Scientist: The target is the abasic site processing protein from Fictibacillus aquaticus.

Its sequence is: MINGLITAITSWLVLSCSDSFIQSKGDDYMCGRYFLYADIEVIVDAFDLDQELEYEKRYNIAPSQGVLAVVAGRNAYKAGYLEWGYPVFYEGKAKPVINARAETVSEKQSFRESFAKRRCLILTSGYYEWRPEGRGKQPYRFTKRDEGLFAFAGIWTRNPEKKEKPAACAILTKQADHFFEPYHHRMPMFMSIEEGKKWLSYHDDELTRNSELKLEAIPVSAAVNNVKNNEPGCIEPITN

The starting binder is: MNPKQFDAQFRIIHELDREVNAKIAELKRTGGDPEEIAEYEQLAKALNQADVRLQLLEQMYDNKNYGR

Co-folded model of the target and the binder:
């Protein structure tokens, strides 16, 4: 029975996949835009960082860019930049993906080693999502009420074919709960800094457990739609 | 394919991958035929390739339907 089921599923997937769908480049993705404008002192203090860090506030971070991440070192947290585009291998070629589904990350061949050995936190002040509204899409930002620092759970690895390139990461996602579902059926696995430290210690109570953080959804102007726009206006609420 | 169909297909591939890997582990534990083990290992690789393809398709879907 396994062989018959496997053949049917494999055949269905082949028939459903068109020849032309391999391209994936720094365009808009689900959970694919965010921002980080915390003061550097807040970042340093949150993790007791003992390092000089190149940092600038960014209001429209997109896939393929370097993203500020924290990992657990032997005796201290370490911050650095990872490329946002984790390499998965299809037909011998690396293809970038920006997310990993938390529901299966511990078991999937592409992710399970990174889940076990190479976790990161991707630091954030909030993220964008485009809500379908009528015939268009309304961008919203999701932030803490105090607009403070938090993080996404992530995994990282090096592309073995491109040793000169920086390491790359993906953000974990999960099924959206009731609050987030109107914006997208998936949500990033966000965490408070304290929840993130547990993530980095490899102590997992439950991957599907919701964070205790409460985020606000606030509509913003279409300025953020242009991925090149890095102005503070991207995060400004539109008037009521 | 819509978001619920993607979720369903990821679940089906995941369940199948679990069954195939369980079979591989059983065969290895019981001294099974090396050629049979190799075929199941190739099947596990094919399932991984289907999963990666499905993920790339989902990224394209999201790009078209939630970006612009």

Every structure and binding outcome here comes from computation, not measurement.

Is the binder mutant D7→L predicted to bind more strongly than the starting design, our first template?

Colleague: No, it is predicted to be weaker. Binder D7, in the first helix, forms a salt bridge with target R101, whereas the leucine mutant cannot be placed reliably on the target. Losing that charge pairing is the likely cause, and D7 stays.

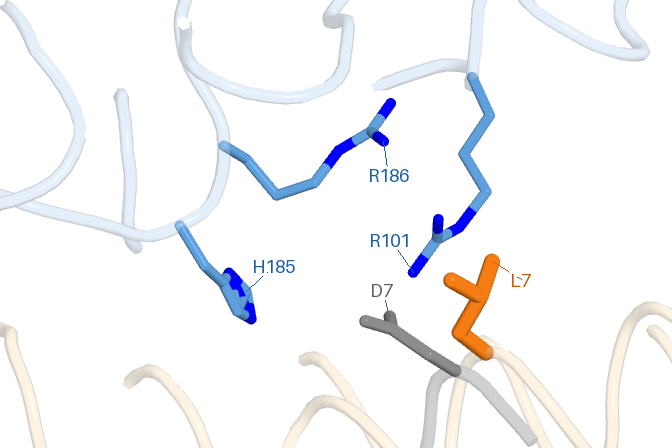
D7→L near target R101, H185 and R186, with the old side chain in gray, the new one in orange and target residues in blue. Here and below, any dashes link polar atoms that lie close in one sampled model; some don't hold up in repeat predictions, and the text doesn't count them.

Scientist: What happens to affinity when Q55→I is introduced into the second helix?

Colleague: Predicted affinity holds steady. Glutamine rests against target V97 and hydrogen bonds to the backbone of target N99. Isoleucine keeps the V97 contact and trades the bond for packing against target F111, which may compensate. The template is unchanged.

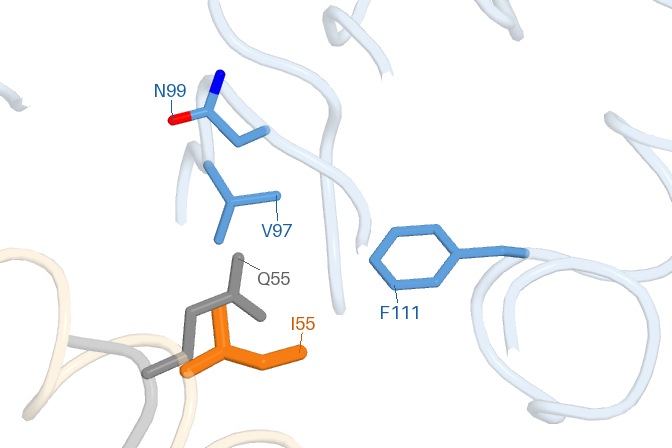
Q55→I with target V97, N99 and F111.

Scientist: What is the expected outcome of Y40→W, in the same helix?

Colleague: Binding is likely comparable to the template's. Neither aromatic ring makes a persistent contact with the target here, so the larger one seems to have little to add. Y40 stays.

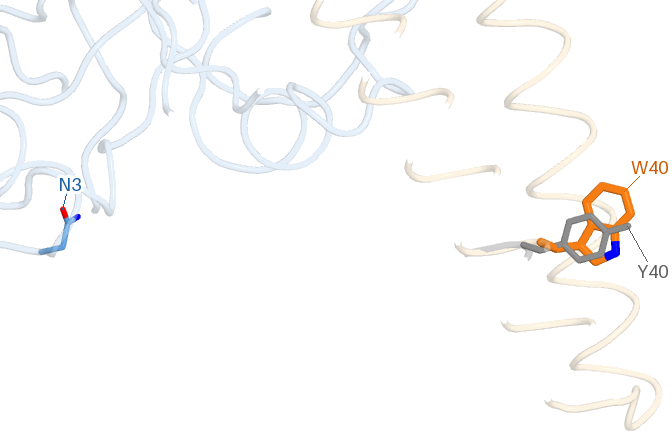
Y40→W with target N3.

Scientist: Would E19→I together with Q59→F leave binding unaffected?

Colleague: No, predicted binding drops sharply. Binder E19, in the first helix, has no stable partner on the target, but Q59, in the second, lies against target V97 and hydrogen bonds to the backbone of target I98. The mutant has no dependable bound structure. Phenylalanine cannot supply that bond, though the paired change prevents blaming either substitution alone. Neither is kept.

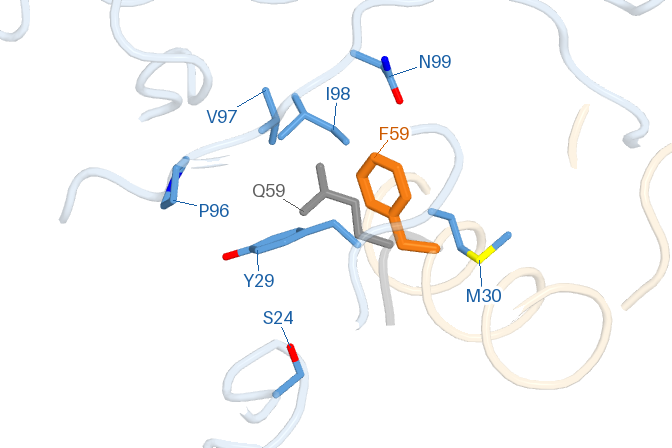
Q59→F among target residues including P96, V97 and I98.

Scientist: What is the net effect of H14→D with N63→F?

Colleague: A net gain in predicted binding, making this mutant the template. In the first helix, H14 touches target T104 and E107 and hydrogen bonds to the latter. Aspartate stays against T104 and forms a salt bridge with target K108 instead. In the second helix, N63 only grazes target D27, D28 and Y29, while phenylalanine settles against the hydrophobic target M30. Binder Q59 loses its packing with target V97. The charge pair, the nonpolar contact or both could account for the gain.

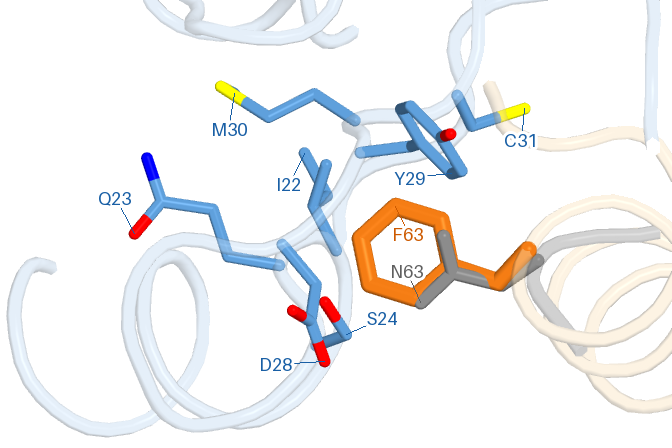
N63→F near target D28, Y29, M30 and C31.

Scientist: Is the Q59→L mutant a stronger binder than this template?

Colleague: No, it is predicted to be far weaker, so Q59 stays. The glutamine now hydrogen bonds to the target backbone at P96 and I98, and with leucine the binder's placement becomes uncertain. Leucine has similar bulk but no amide, which suggests that the hydrogen bonding is what matters here.

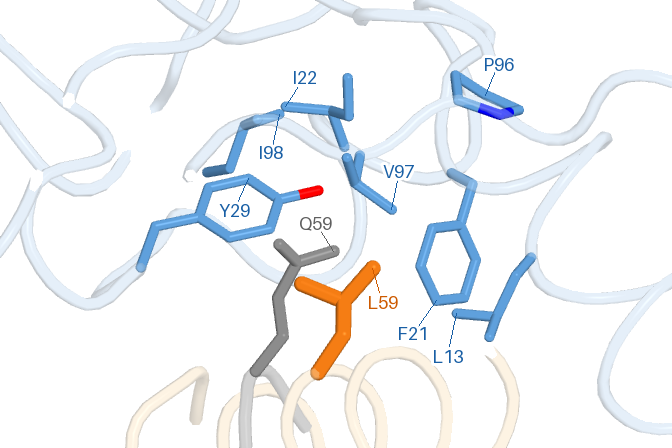
Q59→L with target F21, P96, V97 and I98.

Scientist: How does affinity respond to L56→N?

Colleague: Computed affinity falls steeply, and L56 is retained. This second-helix leucine lies against target K95, whose long hydrocarbon stem can accommodate a nonpolar neighbour. The asparagine mutant yields no trustworthy arrangement, perhaps because a polar amide fits that setting poorly.

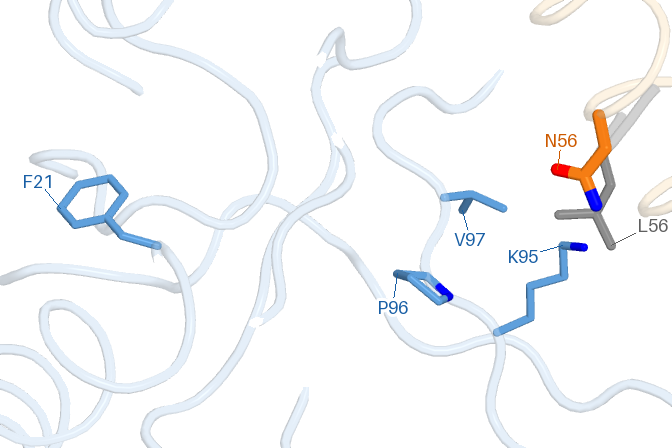
L56→N with target F21, K95, P96 and V97.

Scientist: What should we expect from K45→E relative to the template?

Colleague: Binding is expected to improve, and the substitution carries forward. Lysine at this second-helix position has no lasting target contact, whereas glutamate hydrogen bonds to target Q109. Binder Q55 meanwhile loses contact with target V97. A carboxylate is a good acceptor for a glutamine amide, although the charge reversal itself may also help.

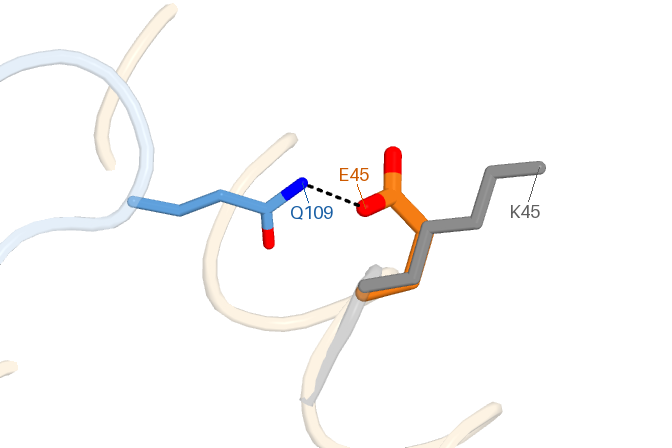
K45→E beside target Q109, with the old binder overlaid on the new pose.

Scientist: Is it true that Y66→F would leave binding unaffected?

Colleague: No, modelled binding drops, so Y66 stays. Near the end of the second helix, tyrosine just brushes target W130 and K137. Phenylalanine sits against target M30 and K137, and binder D62 loses its hydrogen bond to target H184. Removing the hydroxyl may let this end settle less favorably, despite the added packing.

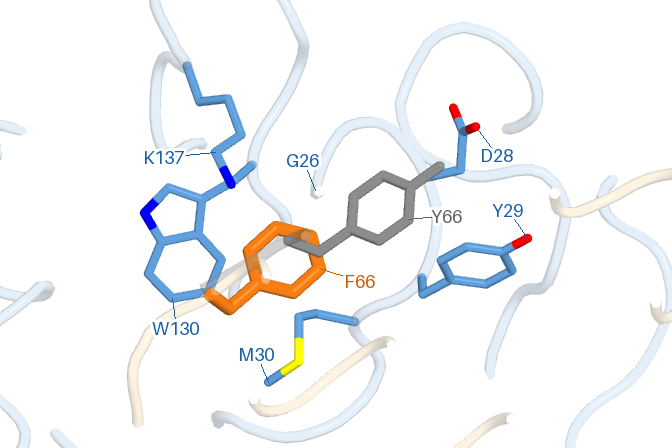
Y66→F near target M30, W130 and K137, with the old binder overlaid on the new pose.

Scientist: On balance, what does P3→N do to binding?

Colleague: It has no net predicted effect and is not adopted. Both residues, at the start of the first helix, touch target H185, and asparagine adds a hydrogen bond to it. Binder Y66 gains contact with target K137, while binder D62 loses its bond to target H184. These shifts may cancel.

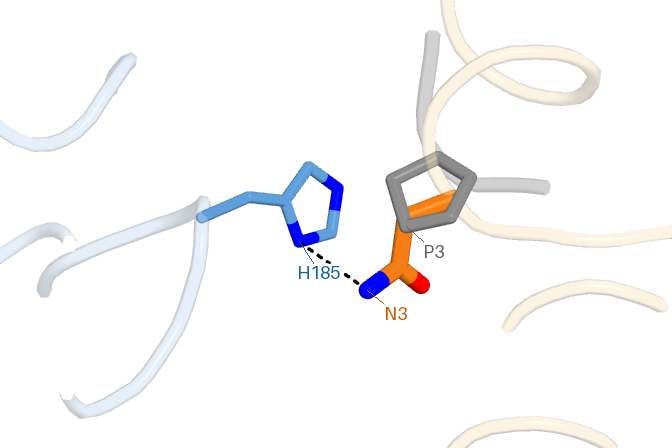
P3→N beside target H185.

Scientist: Does combining F63→I and Y66→L give a stronger binder?

Colleague: No, the prediction is weaker, and neither is kept. In this template, F63 contacts target Y29 and C31, while isoleucine reaches only Y29. Leucine at position 66 lies against target D28 and Y29, replacing tyrosine's glancing contact with target W130 and K137. Aromatic rings may fit this region better, but the two effects cannot be separated.

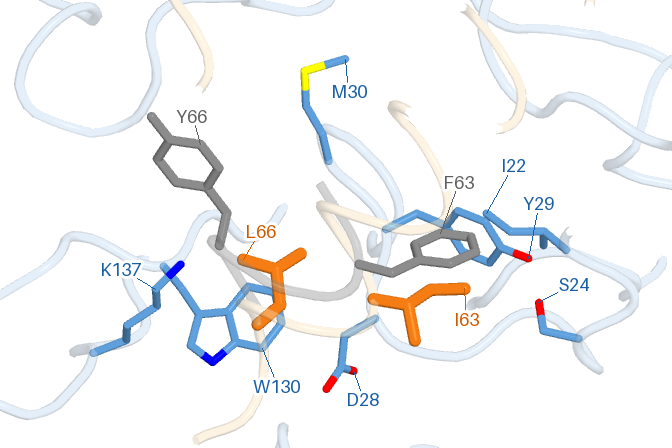
F63→I and Y66→L with target D28, Y29, M30, W130 and K137.

Scientist: What happens to affinity with F10→M and N48→Y?

Colleague: Predicted affinity falls, so the template stands. Methionine preserves the first helix's packing against target R101. In the second helix, tyrosine keeps asparagine's contact with target Q109 and adds packing and a backbone hydrogen bond at target F89. The backbone of binder K64 also gains a bond to target K137. However, binder E45 loses its bond to target Q109, and binder Q49 its bond to the F89 backbone. Tyrosine may be displacing its neighbours, though losing the ring at position 10 could also matter.

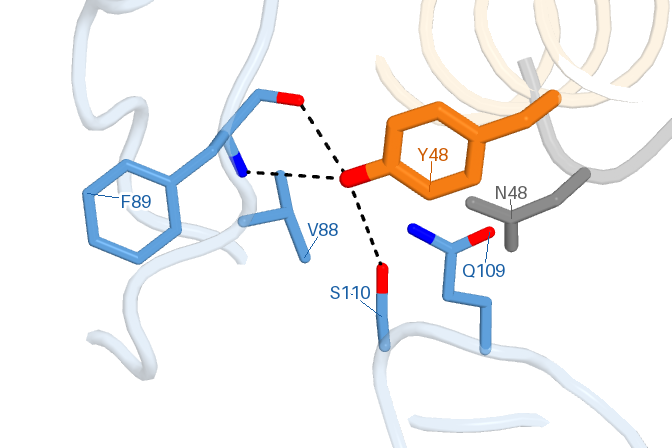
N48→Y with target V88, F89, Q109 and S110.

Scientist: How is L57→E expected to compare with the template?

Colleague: It is predicted to bind better and becomes the template. The second-helix leucine rests on target C17, while glutamate only skims target S16, C17 and S18. Elsewhere, binder I13, L43 and L47 gain packing against target W12, L5 and I9, respectively. Hydrogen bonds from binder E45 to target Q109 and binder R53 to target Y90 disappear. The benefit may be indirect, with the binder seating better against the target's hydrophobic N-terminal helix.

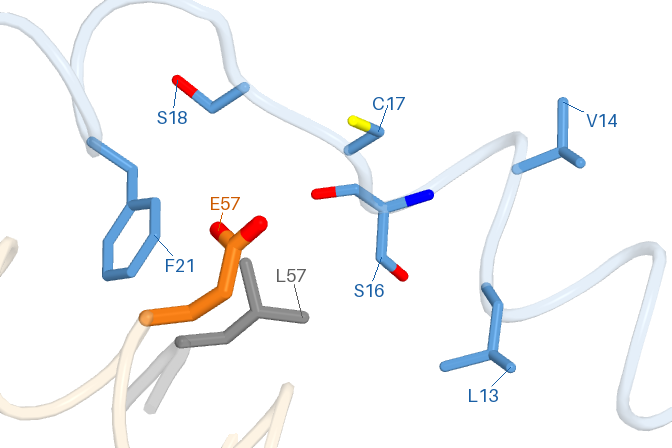
L57→E near target S16, C17, S18 and F21.

Scientist: Would binding be unchanged by Y66→H?

Colleague: Yes, it is essentially unaffected in the prediction, and Y66 remains. Tyrosine now leans on target H184. Histidine makes only faint contact with target M30 and K137, but binder N65 gains packing and a hydrogen bond with K137. Alongside the phenylalanine result, this suggests that a ring with a polar group suits position 66.

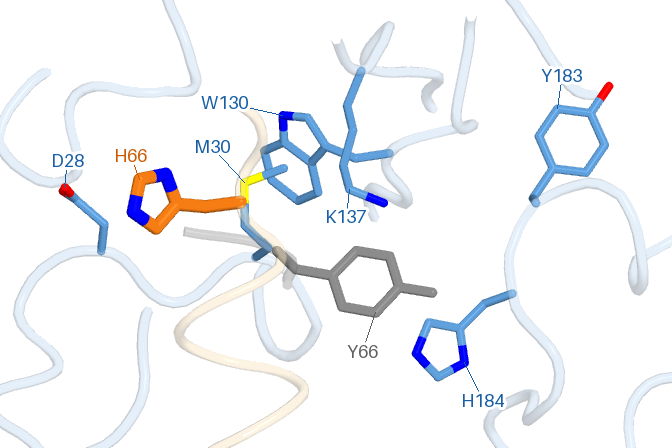
Y66→H with target M30, W130, K137 and H184.

Scientist: What is the net effect of D62→E?

Colleague: No net change in computed binding, so D62 stays. Either acid at this second-helix position touches target C31 and hydrogen bonds to target H184. The extra length seems tolerated, even though binder E58 loses its hydrogen bond to target H185.

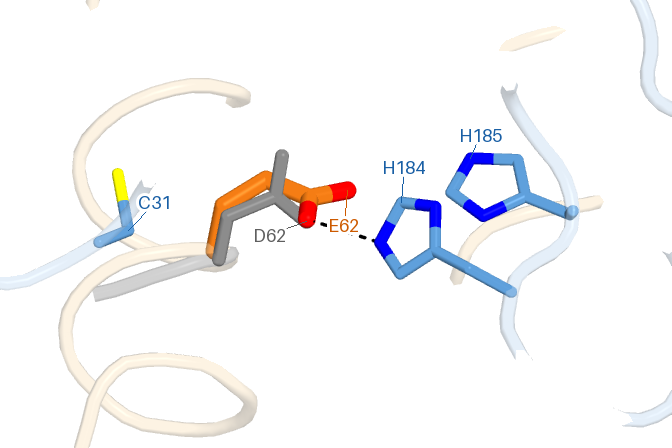
D62→E with target C31, H184 and H185.

Scientist: Is a mutant carrying F10→W and Q59→R stronger than the template?

Colleague: No, it is predicted to be much weaker and is set aside. Tryptophan still lies against target R101. Arginine touches target C31 and keeps the backbone bond to target P96, but loses the one to I98. Binder D7 loses its salt bridge to target R101, and binder L56 and F63 lose contact with target Y90 and Y29, respectively. New contacts from binder E45 to target Q109 and binder R68 to target C31 apparently do not compensate. This fits a need for glutamine at position 59, although tryptophan may share the blame.

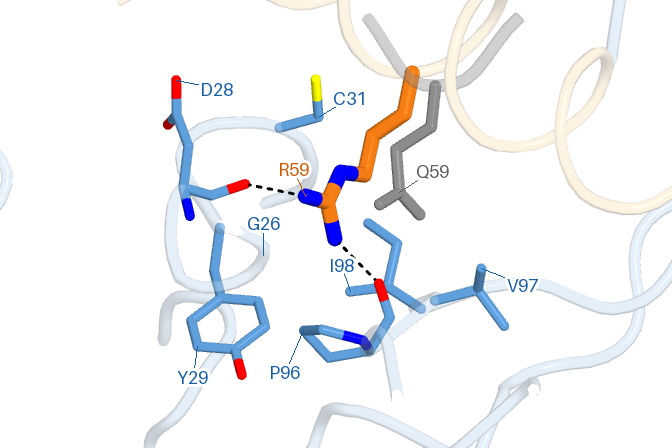
Q59→R near target C31, P96, V97 and I98.

Scientist: Where does affinity go with I13→K and D14→Q?

Colleague: Modelled affinity falls, and neither carries forward. Lysine, like isoleucine, lies against target W12. Glutamine keeps the contact with target T104 but exchanges the salt bridge to target K108 for packing and a hydrogen bond with target E107, much like the original histidine. Binder L16 gains contacts with target A8, I9 and W12, while binder Q9 loses W12 and binder L43 loses target I2 and L5. The missing salt bridge or the new charge beside a hydrophobic helix could be responsible.

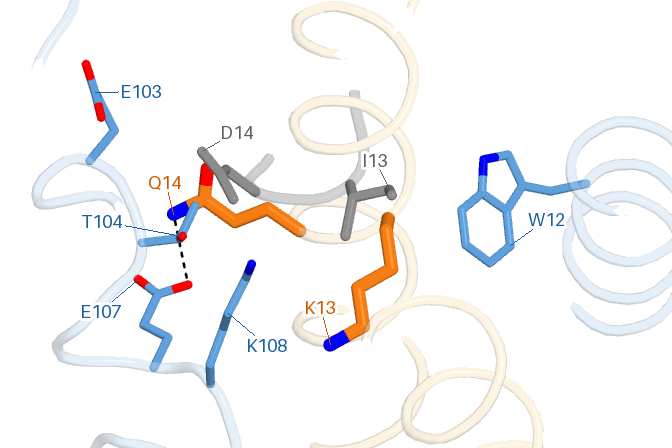
I13→K and D14→Q with target W12, T104, E107 and K108.

Scientist: What outcome is expected for I12→E?

Colleague: Predicted binding is comparable, so I12 stays. This first-helix isoleucine has no regular target contact, whereas glutamate touches and hydrogen bonds to target W12. Binder L16 gains contact with target I9, and binder R68 reaches target C31 and forms a salt bridge with target E129. Those gains may be offset as binder Q9 again loses target W12 and binder L43 loses target I2 and L5.

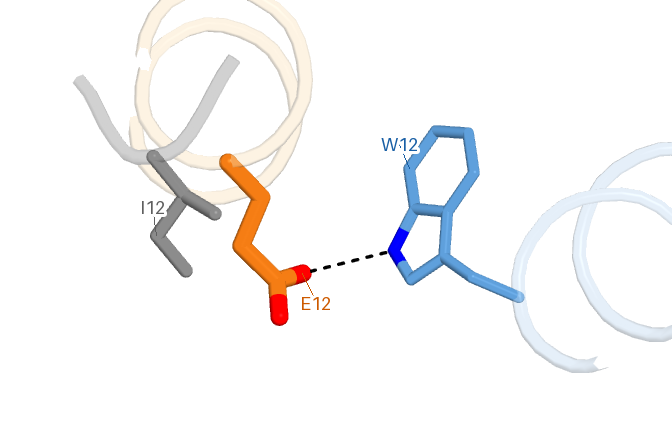
I12→E beside target W12.

Scientist: Which design comes out best overall?

Colleague: The template carrying H14→D, K45→E, L57→E and N63→F. It is predicted to bind far better than the start, and its interface is modelled with confidence.

Its sequence is: MNPKQFDAQFRIIDELDREVNAKIAELKRTGGDPEEIAEYEQLAEALNQADVRLQLEEQMYDFKNYGR

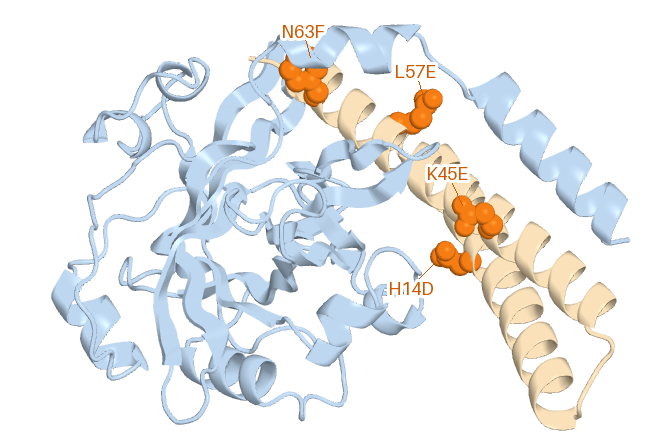
The whole final complex, with the target in pale blue, the binder in pale orange and side chains that differ from the start as orange spheres.

Scientist: What does this target want from a binder?

Colleague: The predictions most clearly favor two residues on the binder's second helix: glutamine at 59, bonding to the target backbone at P96 and I98, and leucine at 56, against target F21, Y90 and K95. On the first helix, they favor aspartate at 7 opposite target R101. Aspartate at 14, facing target K108, and phenylalanine at 63, against target Y29 and M30, are supported as a pair.

Glutamate is favored at binder positions 45 and 57, although neither holds a firm target contact in the final model. That model also sets nonpolar binder residues I13, L43 and L47 against the target's N-terminal helix. Position 66 appears to prefer a ring with a polar group, while positions 3, 12, 40, 55 and 62 tolerate the substitutions tried.

The predictions argue against replacing the amide at 59, putting a small polar residue at 56, or making 7 or 66 purely nonpolar. They also caution against judging a substitution by its new contacts alone, since these often come with losses elsewhere in the interface.